Client: The target is a NIPSNAP domain-containing protein from Candidatus Thorarchaeota, possibly just one domain: MAIYMLYRTKSKDEKSGELNELREEFEGIYKKYKVNIIGFWETADDPSEVYYISKYEDEADYKSTTDQLRSDERYAELTKKLEEVRLDFQAVKLTPLWIPE

The binder is a nanobody, starting as: QVQLQESGGGLVQAGGSLRLSCAASGRTFSNYSMGWFRQAPGKEREFVAAISSNGRRTYDADSVKGRFAISRDNAKNTVYLQMNSLKPEDTAVYYCAAAFLSQDPRKVDLVDYWGQGTQVTVSS

Predicted complex (target, then binder):
Amino acid sequence: MAIYMLYRTKSKDEKSGELNELREEFEGIYKKYKVNIIGFWETADDPSEVYYISKYEDEADYKSTTDQLRSDERYAELTKKLEEVRLDFQAVKLTPLWIPE
Amino acid sequence: QVQLQESGGGLVQAGGSLRLSCAASGRTFSNYSMGWFRQAPGKEREFVAAISSNGRRTYDADSVKGRFAISRDNAKNTVYLQMNSLKPEDTAVYYCAAAFLSQDPRKVDLVDYWGQGTQVTVSS
């Protein structure tokens, strides 16, 4: 059963540029490990708030992919920088009820 | 891999205090947010408190706010839960939890590693 992870990050308004720079660096990491990113979005008219969704084919894919990411030193470094920039965040594990074709 | 070992549980009178400790072993303690959960008999495991990897942010469940304080010592790879003004309702097995920085340490299903638990019993 496919798993979707929804992530939300909110920064201070003055930190939105730094948040966007981190997003670009994370995109490179996600490409390196072929993480299936459904998309990155910002809240309309609020660049200090971003959302993204990643998809995994099942629990095994989720664990394997996240284990690879967490073993990457650059990923850990970027994640620590993100923690310093964010005011608030959420992570939600989702399973699909209906995915349009 | 991260291994977690709790200590400091026991029997205490209502109104008393206990301090729980959780020693972490394995790689890269500083890459994890740490937390405490508890589970009373017949209930689901519930969030108690969490602390960010750098220790600068803490989160408390409403039921323990003002009574419990979480802290961490990254040099000793240890997280603590100071429990004050204990009530019989606080009786539970307390679990240390670790979640990688990208995960939300307040959610049971997003915790990456659990300790074995330590019993806290508060008598009236």
């Amino acid at each position: 059963m496919a798993i979707y992870m929804l992530y939300r990050t909110k920064s201070k308004d003055e930190k939105s540029g730094e948040l966007n720079e981190l997003r670009e660096e994370f995109e490179g990491i996600y490409k390196k490990y072929k993480v299936n990113i459904i998309g990155f979005w910002e809240t309309a008219d609020d660049p200090s708030e971003v959302y993204y969704i990643s998809k995994y084919e099942d629990e095994a894919d989720y664990k394997s992919t996240t284990d690879q990411l967490r073993s990457d030193e650059r990923y850990a470094e970027l994640t620590k920088k993100l923690e310093e920039v964010r005011l608030d965040f959420q992570a939600v594990k989702l399973t699909p009820l209906w995915i349009p074709e | 891999q991260v291994q977690l070992q709790e200590s400091g549980g026991g029997l205490v009178q209502a109104g008393g205090s206990l301090r729980l400790s959780c020693a972490a072993s394995g790689r890269t303690f500083s890459n994890y947010s740490m937390g405490w959960f508890r589970q009373a008999p017949g209930k689901e495991r519930e969030f108690v408190a969490a602390i960010s990897s750098n220790g600068r942010r803490t989160y408390d469940a409403d039921s323990v706010k003002g009574r419990f304080a979480i802290s961490r010592d990254n040099a000793k790879n240890t997280v603590y839960l100071q429990m004050n003004s204990l009530k019989p309702e606080d009786t539970a097995v307390y679990y240390c939890a670790a979640a990688f920085l990208s995960q939300d340490p307040r959610k049971v299903d997003l915790v990456d590693y659990w300790g074995q638990g330590t019993q806290v019993t508060v008598s009236s």

Where does it sit?

Consultant: Across a helical surface of the target, including Y62, R70, Y75 and T79 to E84, and a strand running from L87 to K93, with R86 in the connecting loop. Numbering is sequential along each chain, not an antibody scheme. Every structure and outcome here is a computed prediction, not a measurement. Each variant is compared with its parent, the best design so far.

Client: What about S52->R + S102->V? In CDR2, S52 grazes target E83; in CDR3, S102 hydrogen-bonds to target Y75.

Consultant: Predicted affinity decreases sharply, and no reliable pose emerges. Arginine may be too bulky, and valine cannot make serine's hydrogen bond, but either could be responsible.

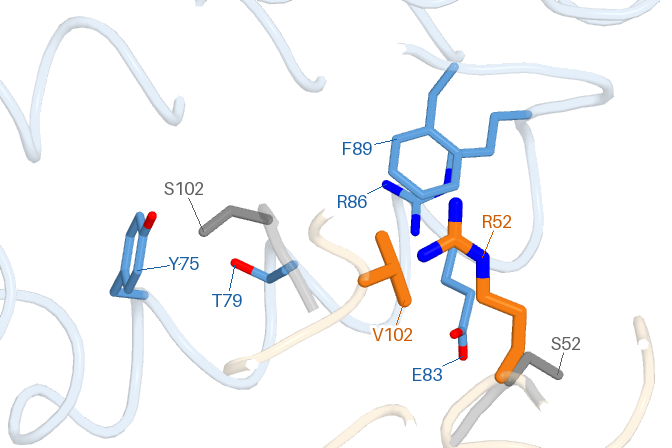
S52->R + S102->V near target Y75 and E83, with old side chains gray, new ones orange and target residues blue. The close-ups each come from a single predicted structure, whose polar contacts are dashed; some don't hold up in repeat predictions, and the text doesn't count them.

Client: And N31->G + R106->K? CDR1's N31 hydrogen-bonds to target K80, and CDR3's R106 to the target's F89 backbone.

Consultant: This is predicted to be very harmful, leaving the placement uncertain. Glycine removes the amide, while lysine keeps the charge but may lack arginine's reach.

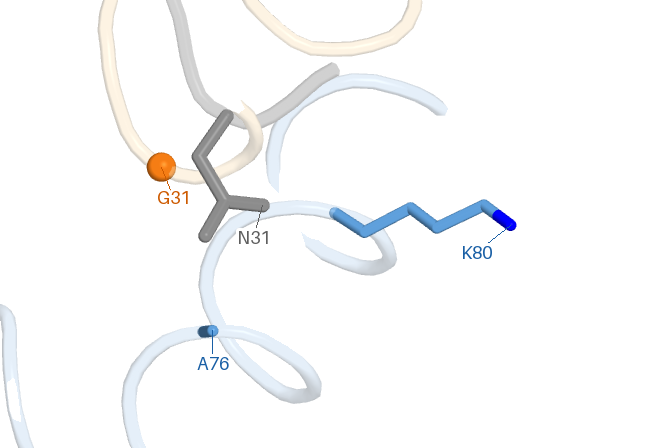
N31->G near target A76 and K80.

Client: Take S30->I + D104->Y. S30, in CDR1, hydrogen-bonds to target K80, while D104, in CDR3, brushes target F89, Q90 and A91.

Consultant: The predicted effect is strongly negative, with no dependable complex. Isoleucine offers the lysine no polar partner, and tyrosine may crowd the strand.

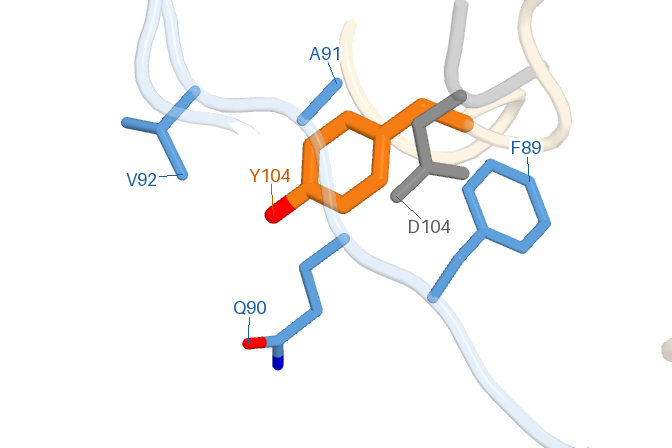
D104->Y beside target F89, Q90, A91 and V92.

Client: How about F100->Y + S102->M in CDR3? F100 rests against target R70 and Y75, and S102 has its bond to Y75.

Consultant: The pair is predicted to boost binding and becomes the parent. Y100 keeps the same partners, while M102 nestles against target Y7, Y52, T79 and L82. A long, flexible, nonpolar side chain plausibly fills space that serine leaves empty, though neither mutation is tried alone.

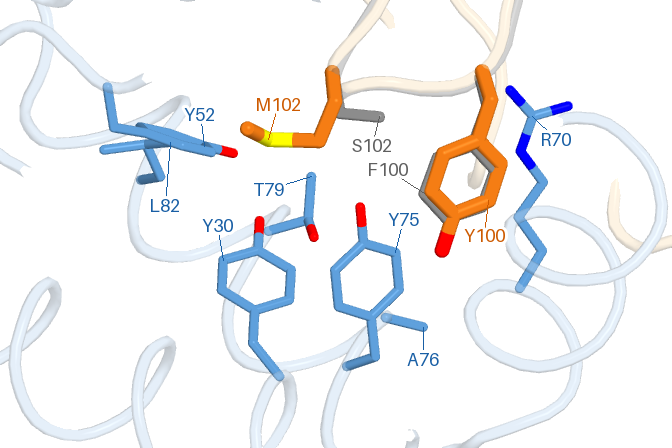
F100->Y + S102->M among target Y52, R70, Y75, T79 and L82.

Client: What of Y100->K + D112->S, both in CDR3? Y100 lies on target R70 and Y75, and D112 forms a salt bridge with R70.

Consultant: Predicted affinity falls steeply, and the pose is unresolved. The pair removes a ring and an acid from around R70 and adds a positive charge, which probably repels it.

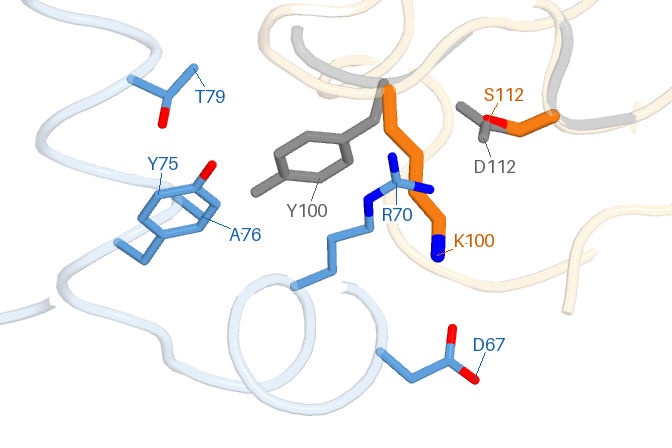
Y100->K + D112->S near target D67, R70 and Y75.

Client: Consider N31->W + R56->Y. N31 bonds to target K80, and CDR2's R56 makes a salt bridge with target E84.

Consultant: These are predicted to diminish binding greatly, with no trustworthy arrangement. Tyrosine gives up the charge pairing, and tryptophan may be too large against the helix.

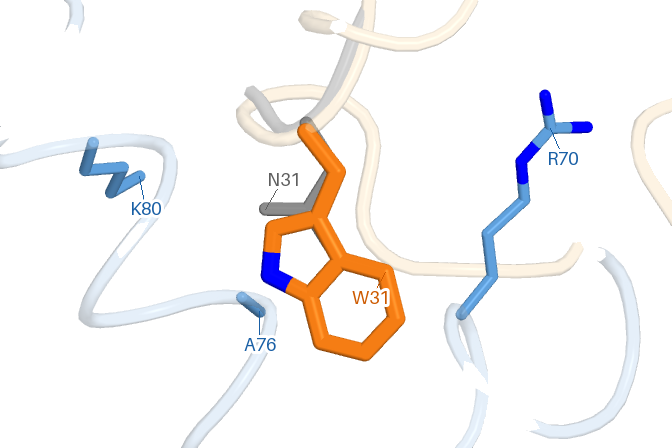
N31->W near target R70, A76 and K80.

Client: And S33->Y? This CDR1 serine only skims target E83.

Consultant: Predicted affinity increases, so Y33 joins the parent. It hydrogen-bonds to target R86 and packs against F89, apparently bridging a gap that serine cannot. Its neighbors adjust: binder S30 and N31 lose hydrogen bonds to target K80, but N31 now leans on K80 and bonds to T79 and the A76 backbone. Binder M102 leaves target Y52.

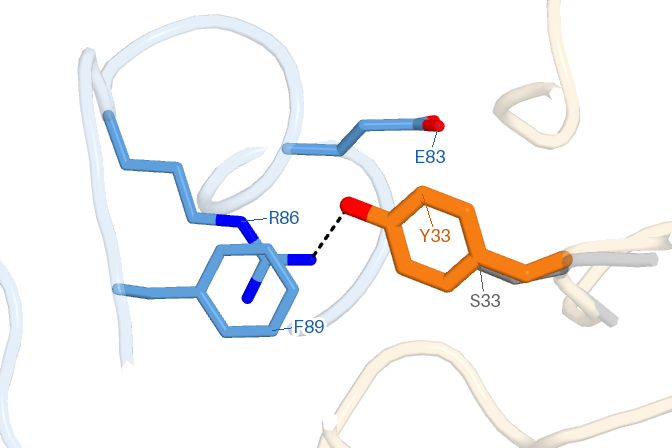
S33->Y near target E83, R86 and F89.

Client: What does D104->Q do? In this parent, D104 sits against target A91.

Consultant: It is predicted to be severely harmful by itself, yielding no credible pose. That contact hardly explains so large an effect. Aspartate's short reach or charge may help shape CDR3, which would also fit the earlier tyrosine result.

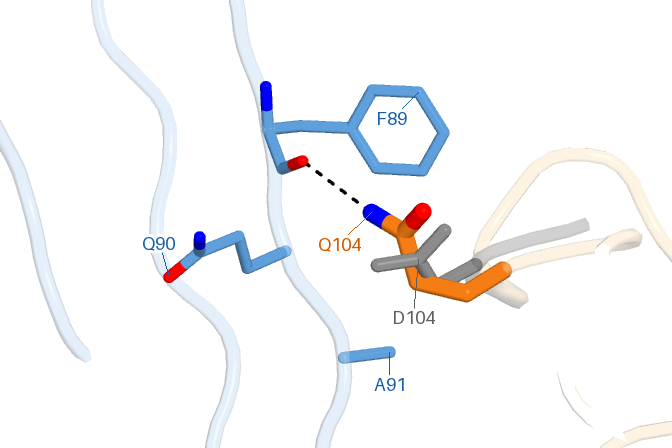
D104->Q beside target F89, Q90 and A91.

Client: How does N54->D + P105->K fare? CDR2's N54 hydrogen-bonds to target E84, and CDR3's P105 presses on target F89.

Consultant: The predicted effect is heavily negative, and the docking is uncertain. Aspartate would face a like charge, while losing proline may loosen the loop. Their shares cannot be separated.

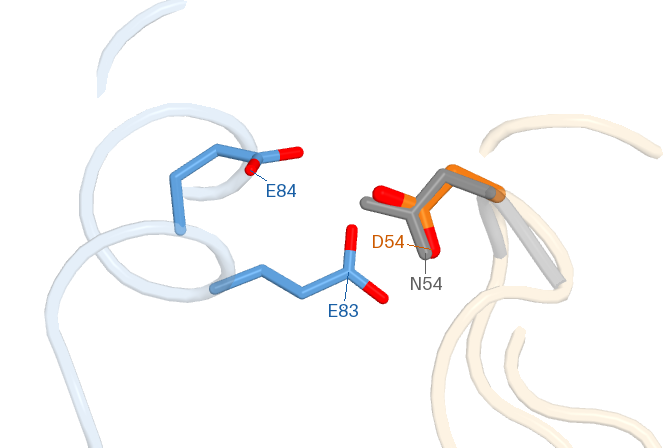
N54->D near target E83 and E84.

Client: And S30->F + Y100->L? The S30 backbone now bonds to target K80, and Y100 contacts target R70, Y75 and T79.

Consultant: Predicted affinity drops drastically, without a convincing pose. Leucine may be a poor substitute for a flat ring against arginine and tyrosine, or phenylalanine may not suit the spot beside K80.

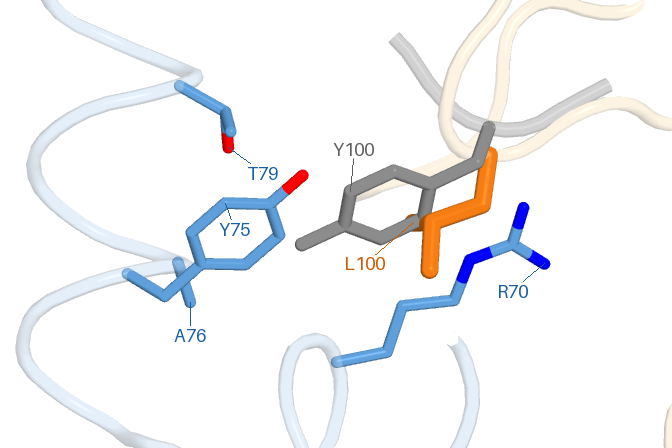
Y100->L near target R70, Y75, A76 and T79.

Client: What about K107->R? This CDR3 lysine hydrogen-bonds to the target's A91 backbone.

Consultant: It is predicted to be harmless but no real gain, so the parent keeps lysine. R107 only grazes target A91 and V92, while binder D104 gains contact with target Q90, perhaps offsetting the lost bond.

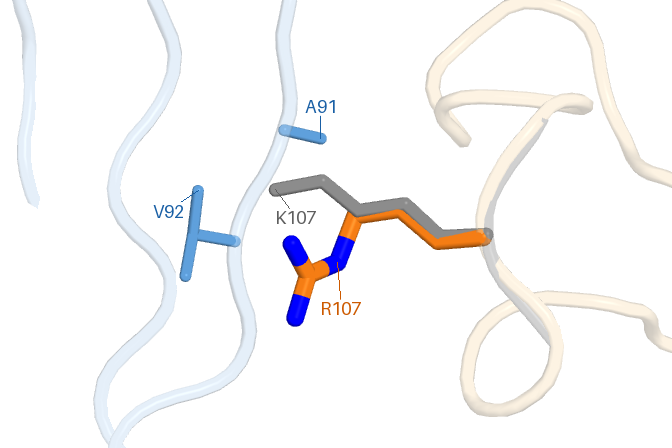
K107->R beside target A91 and V92.

Client: Take Y100->D + L101->Q. Y100 covers target R70, Y75 and T79. Its neighbor L101 lies against target T79, K80 and E83, with a backbone bond to R86.

Consultant: Together they are predicted to diminish binding sharply, and no pose is reliable. Aspartate might pair with R70, but making both residues polar probably sacrifices too much packing on the helix.

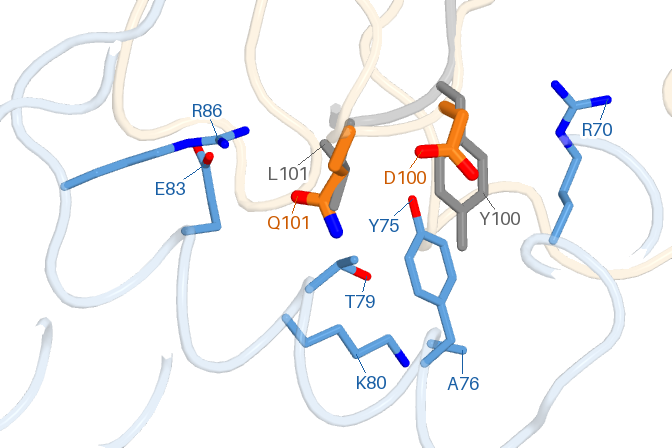
Y100->D + L101->Q near target R70, Y75, T79, K80, E83 and R86.

Client: How about S30->D + Q103->G? S30 has its backbone bond to target K80, and CDR3's Q103 hydrogen-bonds to target Y62.

Consultant: The predicted effect is positive, and both enter the parent. D30 forms a salt bridge with K80, while G103 gives up Y62 and lightly touches target F89 and A91. Binder Y59 gains packing on F89, although N31 loses its bond to target T79 and L101 its contact with K80. The charge pair may help, or glycine may let the loop settle.

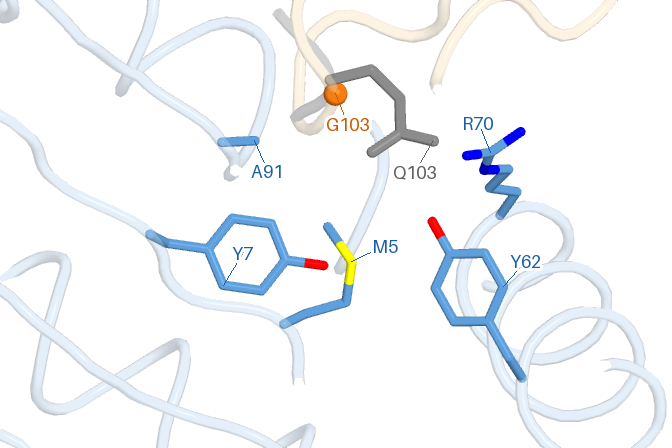
Q103->G among target M5, Y7, Y62, R70 and A91.

Client: And A99->V + D109->N in CDR3? A99 has no lasting target contact, and D109 just brushes target K93.

Consultant: Predicted affinity decreases. Both positions keep much the same relation to the target, yet binder Y33, Y59 and P105 all lose their packing on target F89, which M102 now touches. That suggests an indirect shift of the loops.

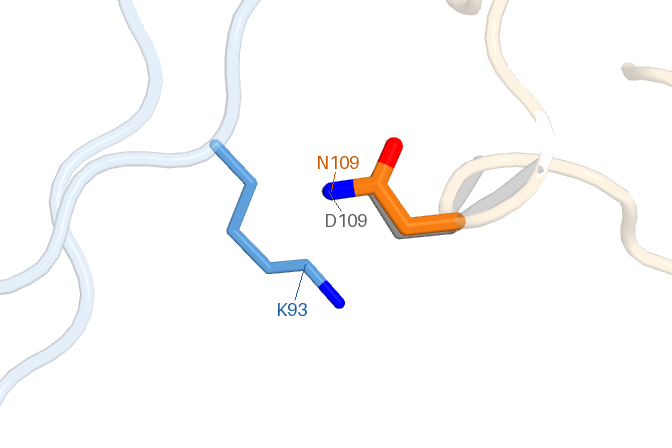
D109->N near target K93.

Client: What about A99->V alone, replacing that alanine with no steady partner?

Consultant: It is predicted to be harmful, and the parent stands. V99 makes no stable target contact either, but the same rearrangement around F89 appears, so valine is enough to cause it. Its branched side chain probably crowds the base of CDR3.

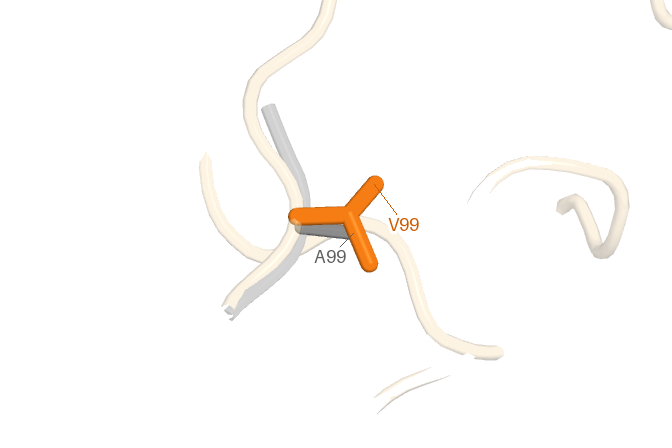
A99->V, with no target residue close enough to be drawn.

Client: And A99->V + K107->R? A99 stays clear of the target, while K107 bonds to the target's A91 backbone.

Consultant: The predicted effect is negative. R107 again merely skims target A91 and V92, and the packing around F89 shifts as in the other V99 variants, pointing to the valine.

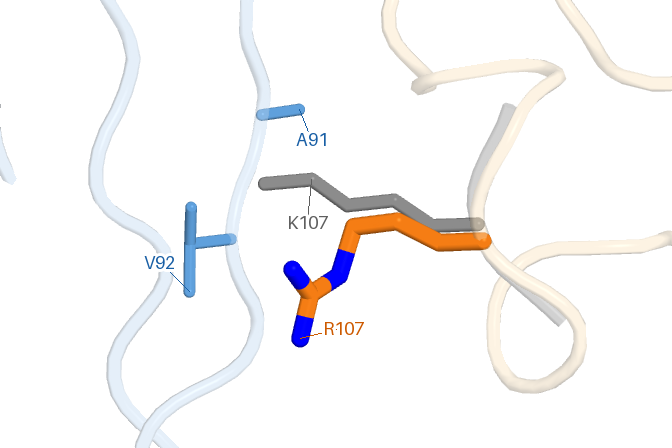
K107->R near target A91 and V92.

Client: Which design comes out best overall?

Consultant: The one carrying S30->D + S33->Y + F100->Y + S102->M + Q103->G. It is predicted to bind far better than the start, with a confidently modelled interface. Its sequence is: QVQLQESGGGLVQAGGSLRLSCAASGRTFDNYYMGWFRQAPGKEREFVAAISSNGRRTYDADSVKGRFAISRDNAKNTVYLQMNSLKPEDTAVYYCAAAYLMGDPRKVDLVDYWGQGTQVTVSS

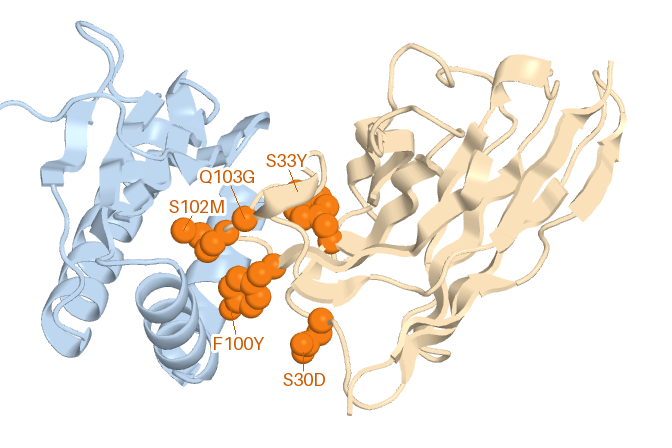
The whole final complex, target pale blue and binder pale orange, with side chains that differ from the start as orange spheres.

Client: So what does this target want from a binder?

Consultant: The predictions favor aromatic and nonpolar packing bordered by matched charges. On the helical side, that means a ring at binder position 100 against target R70 and Y75, leucine at 101 against T79 and E83, and methionine at 102 reaching F26 and L82. On the strands, binder Y33, Y59 and P105 gather around target F89, and L110 covers M5, A91 and K93.

Around these, binder D30 pairs with target K80, D112 with R70, and R56 with E84, which N54 also hydrogen-bonds. Binder R57, D104, R106 and K107 bond to the target's backbone, though arginine is tolerated at 107.

The clearest things to avoid are glutamine for D104 and valine for A99, each predicted to be harmful alone. The predictions also disfavor losing the ring at 100 or stripping away the polar partners, although that evidence comes from paired mutations.